# Side-chain swaps in a nanobody against a Fusobacterium HEAT repeat protein

The target is a HEAT repeat protein from Fusobacterium, possibly a single domain of it: MKKKHSPKLINCVYDLAVMELDYMKEDEFFNIARKCTYALGYTNTPKAKEKLELLAKNENELIREYAIKQLNRHDFTDKDVEEQD

The starting nanobody, numbered sequentially along its chain, is: QVQLQESGGGLVQAGGSLRLSCAASGRTLKYYVMGWFRQAPGKEREFVTAISWLGDPLNYADSVKGRFTISRDNAKNTAYLQMNSLKPEDTAVYYCAGADTAYSIRLGEYAYWGQGTQVTVSS

Folding the sequences together gives this model.
């Protein structure tokens, strides 16, 4: 199945993963972060891998764990869409 | 299937040095914590040191601090333990281990283990 994920979408998913707003409950933050790391893993491109590596350096230990698990579950061999016309 | 294989063990005089290698095959361990443990006869397996996926040492057991150095080469899928100023108390079977977590120094968190390599330090 051909994936169509642009670098802009990948950047947006990363930004959501690290977003902390004053009104967010802790469990809402972690649910969003978990879903974002899953989405980056499923994207399976070198750009998504790069973002997961940034998340694996995050100050929050749960975010680091989410990212490490995805980095080890995928091969990141799909091609990024931005390289297309 | 991940397989870990240690090498570099042997017999050495006190004050000498050895370099242990732990080569992984089957898949990359780039995003794993890699650790070294040891077990002397009649004793429980104990933590020696570990290194993060970024190449930063996570901790050293007090008994080896300043004498042992952990490193890794992800291009070769290999972790290393440089052991200097060896003492008879360092005699043990040394095990390489891997954990797919961001941080681990606890034995129970390591999923992959090598077969072990004997290090014997004589007077």
């Amino acid at each position: 199945m051909k994936k169509k994920h642009s670098p802009k979408l990948i950047n947006c998913v990363y930004d959501l993963a690290v977003m902390e707003l004053d009104y967010m409950k802790e469990d809402e933050f972690f649910n969003i972060a978990r879903k974002c790391t899953y989405a980056l893993g499923y994207t399976n491109t070198p750009k998504a891998k790069e973002k997961l590596e940034l998340l694996a350096k995050n100050e929050n230990e749960l975010i680091r764990e989410y990212a490490i698990k995805q980095l080890n579950r995928h091969d990141f061999t799909d091609k990024d869409v931005e390289e297309q016309d | 299937q991940v397989q870990l294989q240690e090498s570099g063990g042997g017999l050495v005089q006190a004050g000498g040095s050895l370099r242990l290698s732990c080569a992984a095959s089957g898949r990359t361990l780039k995003y794993y914590v890699m650790g070294w443990f040891r077990q002397a006869p009649g004793k429980e397996r104990e933590f020696v040191t570990a290194i993060s996926w970024l190449g930063d040492p996570l901790n050293y057991a007090d008994s080896v601090k300043g004498r042992f150095t952990i490193s890794r080469d992800n291009a070769k899928n290999t972790a290393y333990l440089q052991m200097n100023s060896l003492k008879p108390e360092d005699t043990a079977v040394y095990y390489c281990a891997g954990a797919d977590t961001a941080y681990s120094i606890r034995l129970g968190e390591y999923a992959y283990w090598g077969q072990g390599t004997q290090v014997t330090v004589s007077s």

All structures and outcomes here come from computer predictions, and none has been measured.

## D100->S

What happens when the nanobody's D100, in CDR3, becomes serine?

The variant is predicted to bind more weakly. D100 forms a salt bridge and a backbone hydrogen bond with the target's K69, whereas the serine variant has no reliable pose. The shorter, neutral side chain may reach the target less well. The starting design remains the parent sequence.

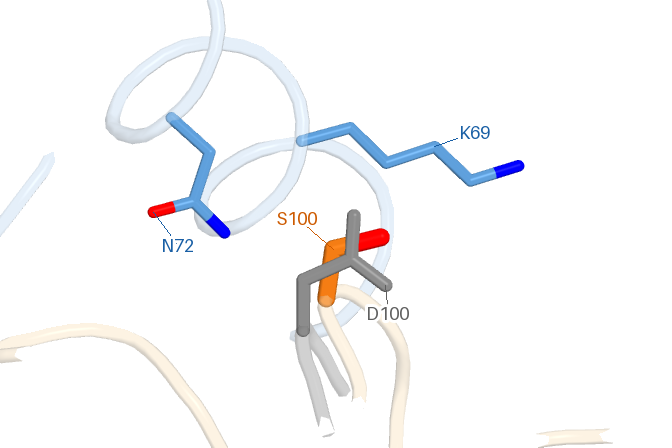
D100->S beside target K69 and N72, with the old side chain gray, the new one orange and target residues blue. The close-ups each come from a single predicted structure, whose polar contacts are dashed; a bond that most other predictions lack is treated as absent in the text.

## D100->N

How does asparagine fare at the same position?

This swap is expected to hurt and is set aside. Asparagine keeps roughly the shape of aspartate but lacks the charge for a salt bridge with target K69. That may matter in this parent sequence, though the variant's placement is too uncertain to tell.

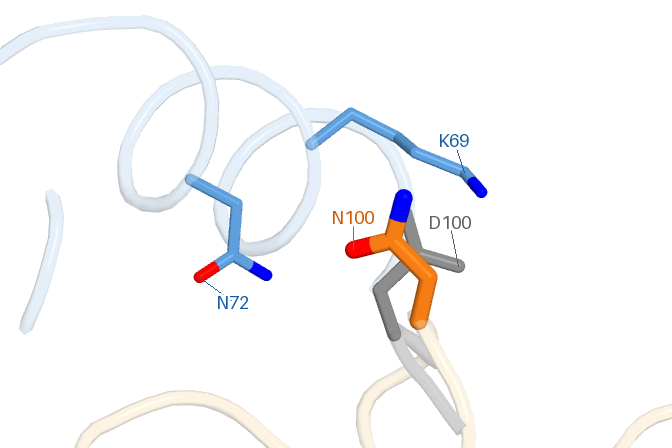
D100->N laid onto the earlier pose, with target K69 and N72.

## Y31->W

What does tryptophan do in place of the nanobody's Y31, in CDR1?

It brings a predicted loss. Y31 rests against target K49, E53 and L71 and hydrogen-bonds to E53. Tryptophan is bulkier and has no hydroxyl, so it may fit this site poorly. No dependable pose emerges, and tyrosine stays.

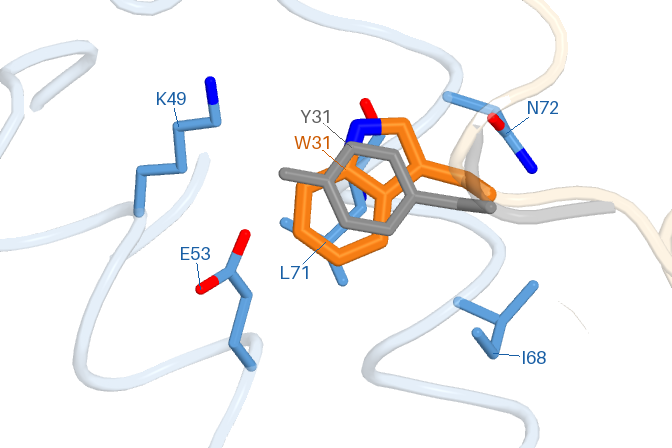
Y31->W superimposed on the earlier pose, with target K49, E53, I68, L71 and N72.

## Y32->R

Next door in CDR1, what follows from turning Y32 into arginine?

The swap is predicted to weaken binding, so it is dropped. The tyrosine lies against target N72, and the arginine variant cannot be placed with confidence. A flexible, charged chain may be a poor substitute for a flat ring there.

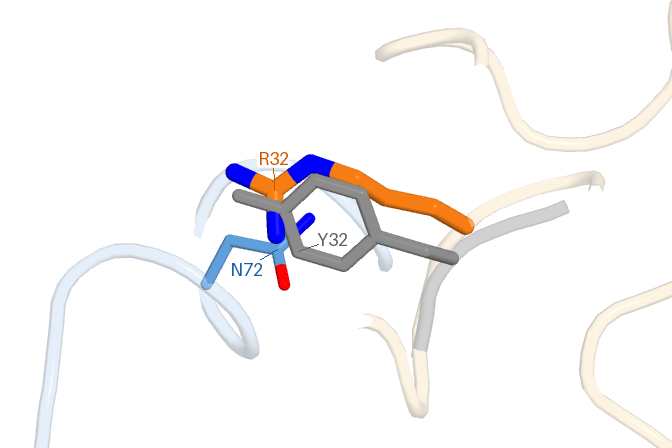
Y32->R beside target N72.

## Y31->F

What if the nanobody's Y31 becomes phenylalanine?

Weaker binding is predicted, and the parent sequence stands. Phenylalanine retains a ring that could cover target K49, E53 and L71, but lacks the hydroxyl. This suggests that the hydrogen bond to E53 matters, although the variant gives no trustworthy pose to confirm it.

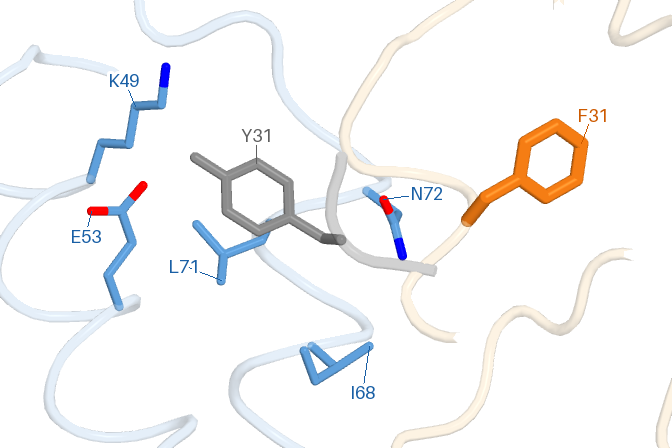
Y31->F laid onto the earlier pose, with target K49, E53, I68, L71 and N72.

## A102->V

How does valine compare with A102 in the nanobody's CDR3?

Valine is expected to hurt and is not kept. Alanine sits against target R64 and makes a backbone hydrogen bond with E65. The variant's position is unresolved, but a branched side chain could crowd a spot where the loop runs so close to the target.

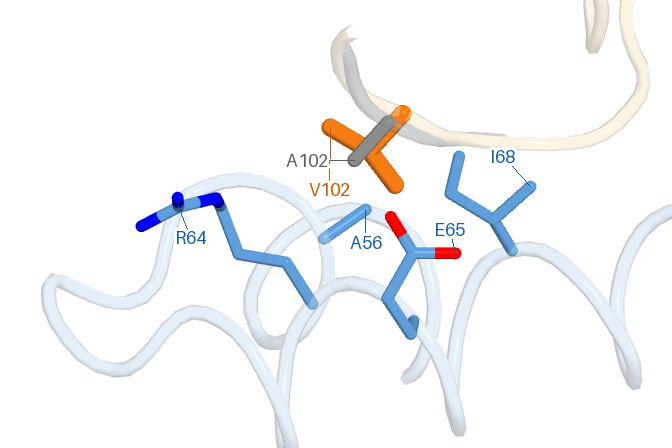
A102->V overlaid on the earlier pose, with target A56, R64, E65 and I68.

## Y103->S

What comes of replacing Y103, also in CDR3, with serine?

The variant is predicted to bind more tightly. Y103 has no lasting contact with the target, while S103 makes a backbone hydrogen bond with target E65. Removing the large ring may let the loop settle closer to the helix. Y103->S enters the parent sequence.

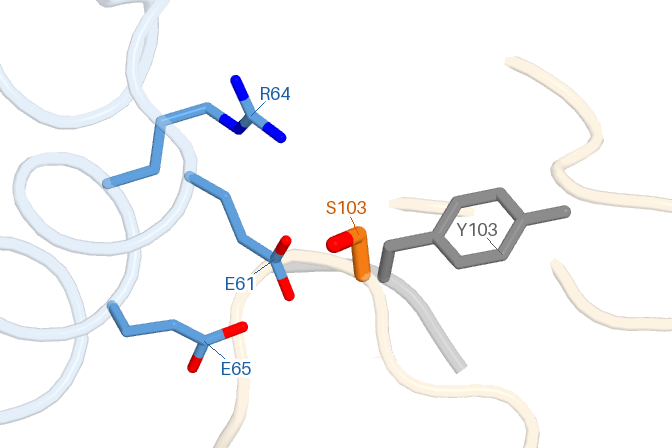
Y103->S with target E61, R64 and E65.

## D100->W

With S103 in place, how does the nanobody respond to tryptophan at position 100?

The result is a large predicted loss, and the swap is discarded. In this parent sequence, D100 keeps its earlier bonds to target K69, also presses against K69 and N72, and hydrogen-bonds to N72. A bulky ring system probably cannot reproduce this compact polar arrangement, and the variant finds no convincing pose.

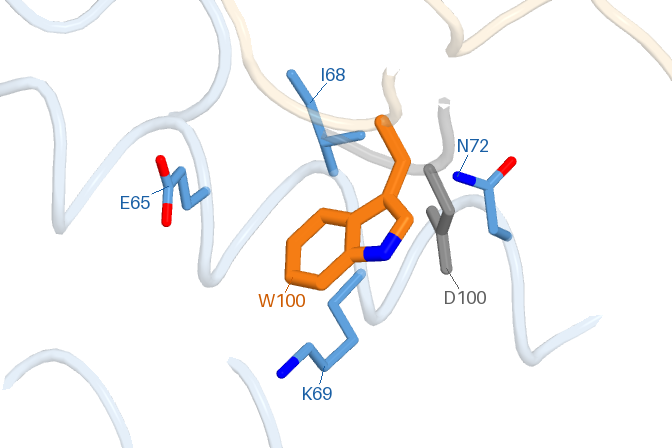
D100->W with target E65, I68, K69 and N72.

## S52->N

What is the effect of asparagine in place of S52, in the nanobody's CDR2?

This swap is predicted to strengthen binding and joins Y103->S in the parent sequence. Neither serine nor asparagine touches the target consistently, so the contacts do not explain the result. An indirect effect on the loop carrying the nanobody's W53 and L54 is possible.

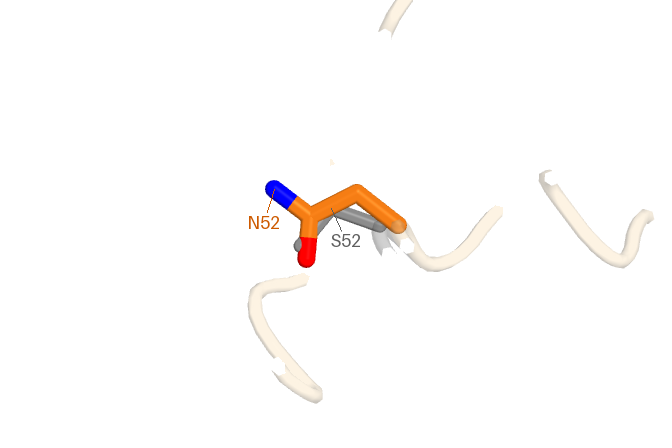
S52->N, with no target residue near enough to be drawn.

## A102->G

What happens when the nanobody's A102 becomes glycine?

The variant is predicted to bind much more weakly. Alanine now nestles against target R64, E65 and I68, with its backbone hydrogen bond to E65, while glycine only grazes E65. Elsewhere, the nanobody's Y31 loses a backbone hydrogen bond with target N72, and its W53 loses contact with target I68.

Taken with the valine trial, this suggests that a single methyl group fills the space and steadies the loop. Alanine stays.

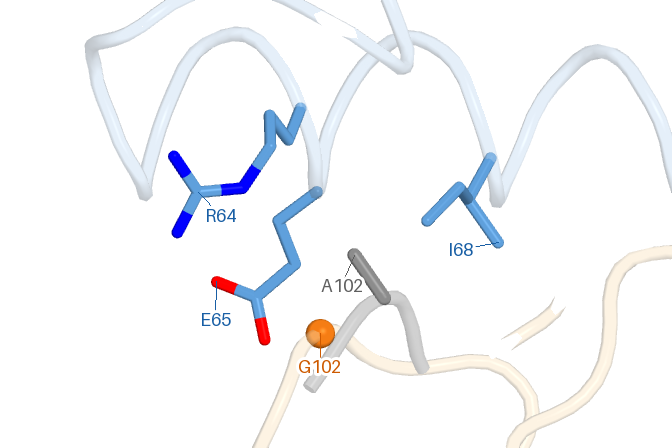
A102->G with target R64, E65 and I68.

## L54->Y

How does tyrosine fare in place of L54, in CDR2?

It is expected to hurt considerably, so leucine is retained. L54 leans on target K57, whose long hydrocarbon stem can suit a nonpolar partner. A larger, more rigid ring may not fit there, though the variant lacks a reliable pose that would show why.

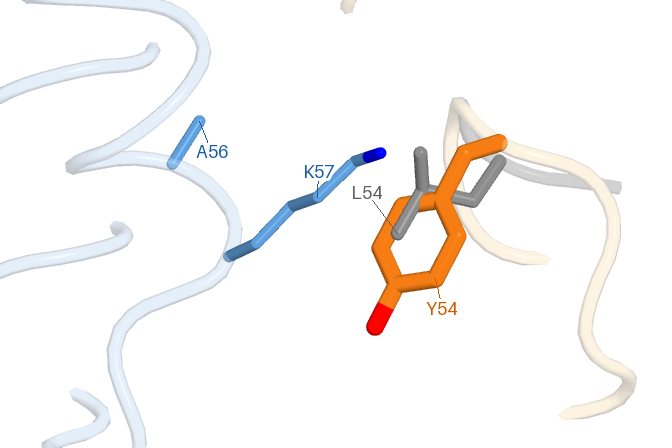
L54->Y with target A56 and K57.

## D100->N alongside N52 and S103

What does D100->N do in a parent sequence that carries S52->N and Y103->S?

Here it gives a predicted gain and is carried forward. N100 gives up the salt bridge and packing with target K69 but keeps the backbone hydrogen bond to it. It also keeps the hydrogen bond to target N72 and rests against that residue.

The charge is therefore dispensable in this setting. The same swap is expected to hurt the starting design, so the intervening changes may position the loop where a neutral amide serves well.

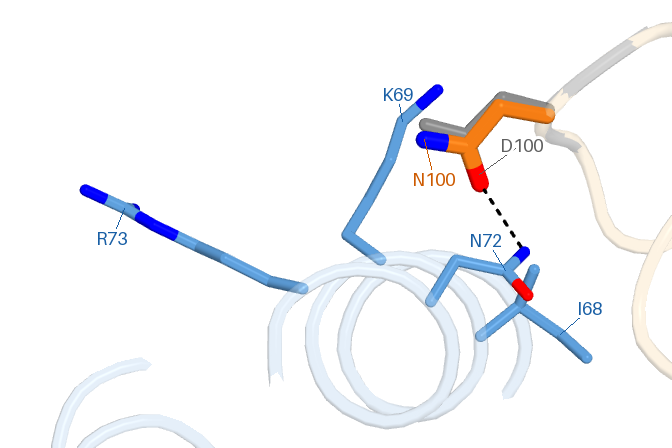
D100->N with target I68, K69, N72 and R73.

## S104->N

What changes if S104, in the nanobody's CDR3, becomes asparagine?

Predicted binding is essentially unchanged. Both side chains only brush target E65, so this position seems to lie at the margin of the interface. The parent sequence keeps serine.

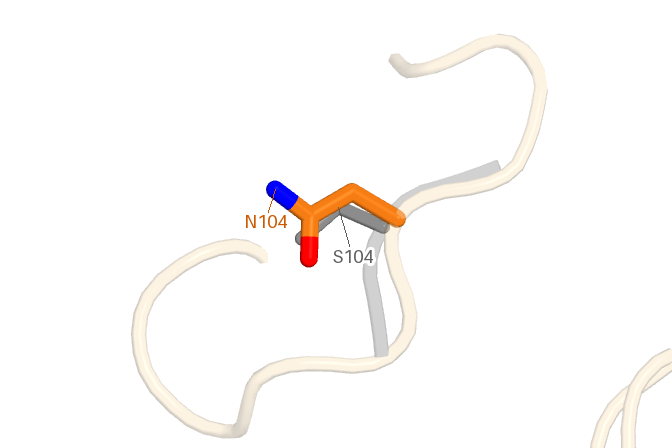
S104->N, with no target residue close enough to be shown.

## Y31->E

How does glutamate compare with the nanobody's Y31?

A large loss is predicted, and tyrosine remains. Y31 covers target K49, E53 and L71, hydrogen-bonds to E53 and has a backbone hydrogen bond with N72. Glutamate could in principle pair with K49, but it removes the ring and brings a negative charge near E53. The variant has no settled pose, so these explanations are tentative.

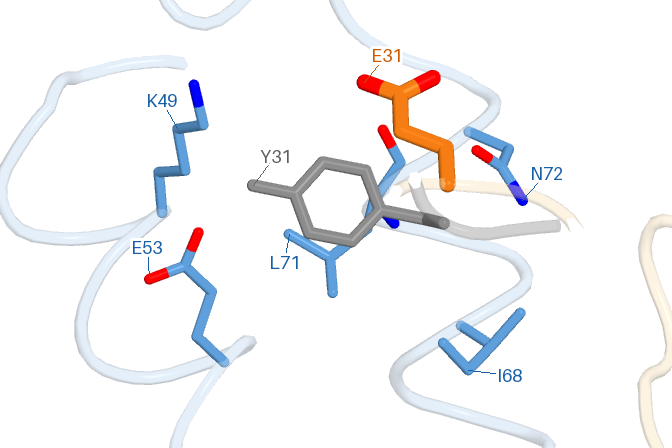
Y31->E laid onto the earlier pose, with target K49, E53, I68, L71 and N72.

## R27->Y

What follows when R27, in the nanobody's CDR1, becomes tyrosine?

The swap is predicted to weaken binding sharply and is not adopted. R27 donates a hydrogen bond to the backbone of target N72. Tyrosine probably cannot match the reach and flexibility of arginine, and the variant cannot be positioned reliably.

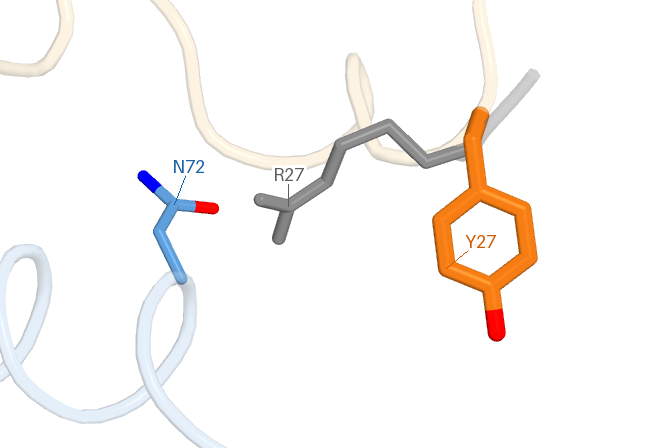
R27->Y beside target N72.

## Y32->R alongside N52, N100 and S103

How does Y32->R fare in the current parent sequence?

It is predicted to bind far more weakly, and the parent sequence is unchanged. Y32 still lies against target N72, and the arginine variant again yields no dependable pose. Losses in both backgrounds suggest that this spot prefers the ring to a long, positively charged chain.

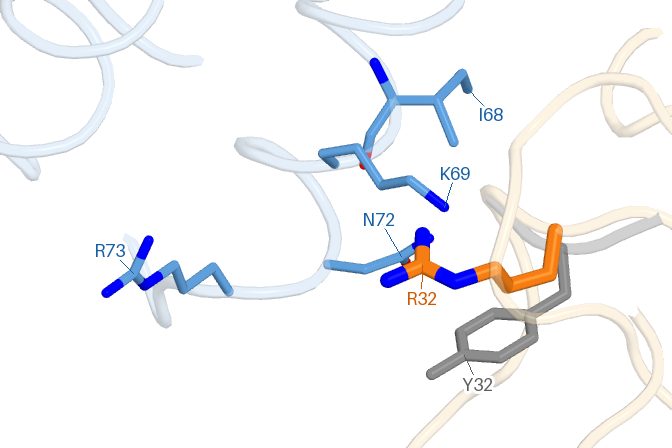
Y32->R superimposed on the earlier pose, with target I68, K69, N72 and R73.

## The resulting design and what the target favors

The best design combines S52->N, D100->N and Y103->S. It is predicted to bind much more tightly than the start, with moderate confidence in the modelled interface.

Its sequence is: QVQLQESGGGLVQAGGSLRLSCAASGRTLKYYVMGWFRQAPGKEREFVTAINWLGDPLNYADSVKGRFTISRDNAKNTAYLQMNSLKPEDTAVYYCAGANTASSIRLGEYAYWGQGTQVTVSS

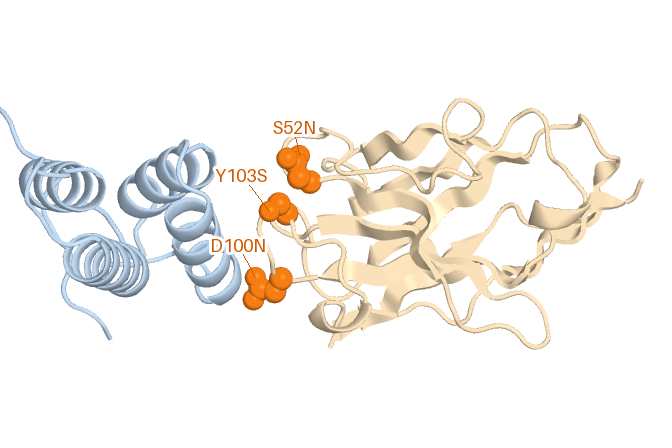
The final complex, with the target pale blue, the nanobody pale orange and the side chains that differ from the start as orange spheres.

The predictions favor a nanobody that meets the target's helices with all three loops. In CDR1, they favor arginine at 27 to reach the backbone of target N72, and tyrosine at 32 to lie against that residue. Position 31 appears to need tyrosine's ring and hydroxyl together for target K49, E53 and L71. The nanobody's K30, never varied, adds a salt bridge to E53.

In CDR2, the untested W53 spans target E53, A56, K57 and I68, while leucine at 54 suits K57. Asparagine is favored at 52 without any steady contact.

In CDR3, the predictions favor compact side chains. Alanine at 102 fits against target R64, E65 and I68, and the nanobody's T101, A102 and S103 all hydrogen-bond with E65. Position 100 favors a mid-sized polar residue facing target K69 and N72, with asparagine preferred only once N52 and S103 are present.

The predictions argue against extra bulk at nanobody positions 31, 54, 100 and 102, a large ring at 103, glycine at 102, and the tested replacements at 27, 31 and 32. They also caution against assuming that a swap behaves alike in every parent sequence.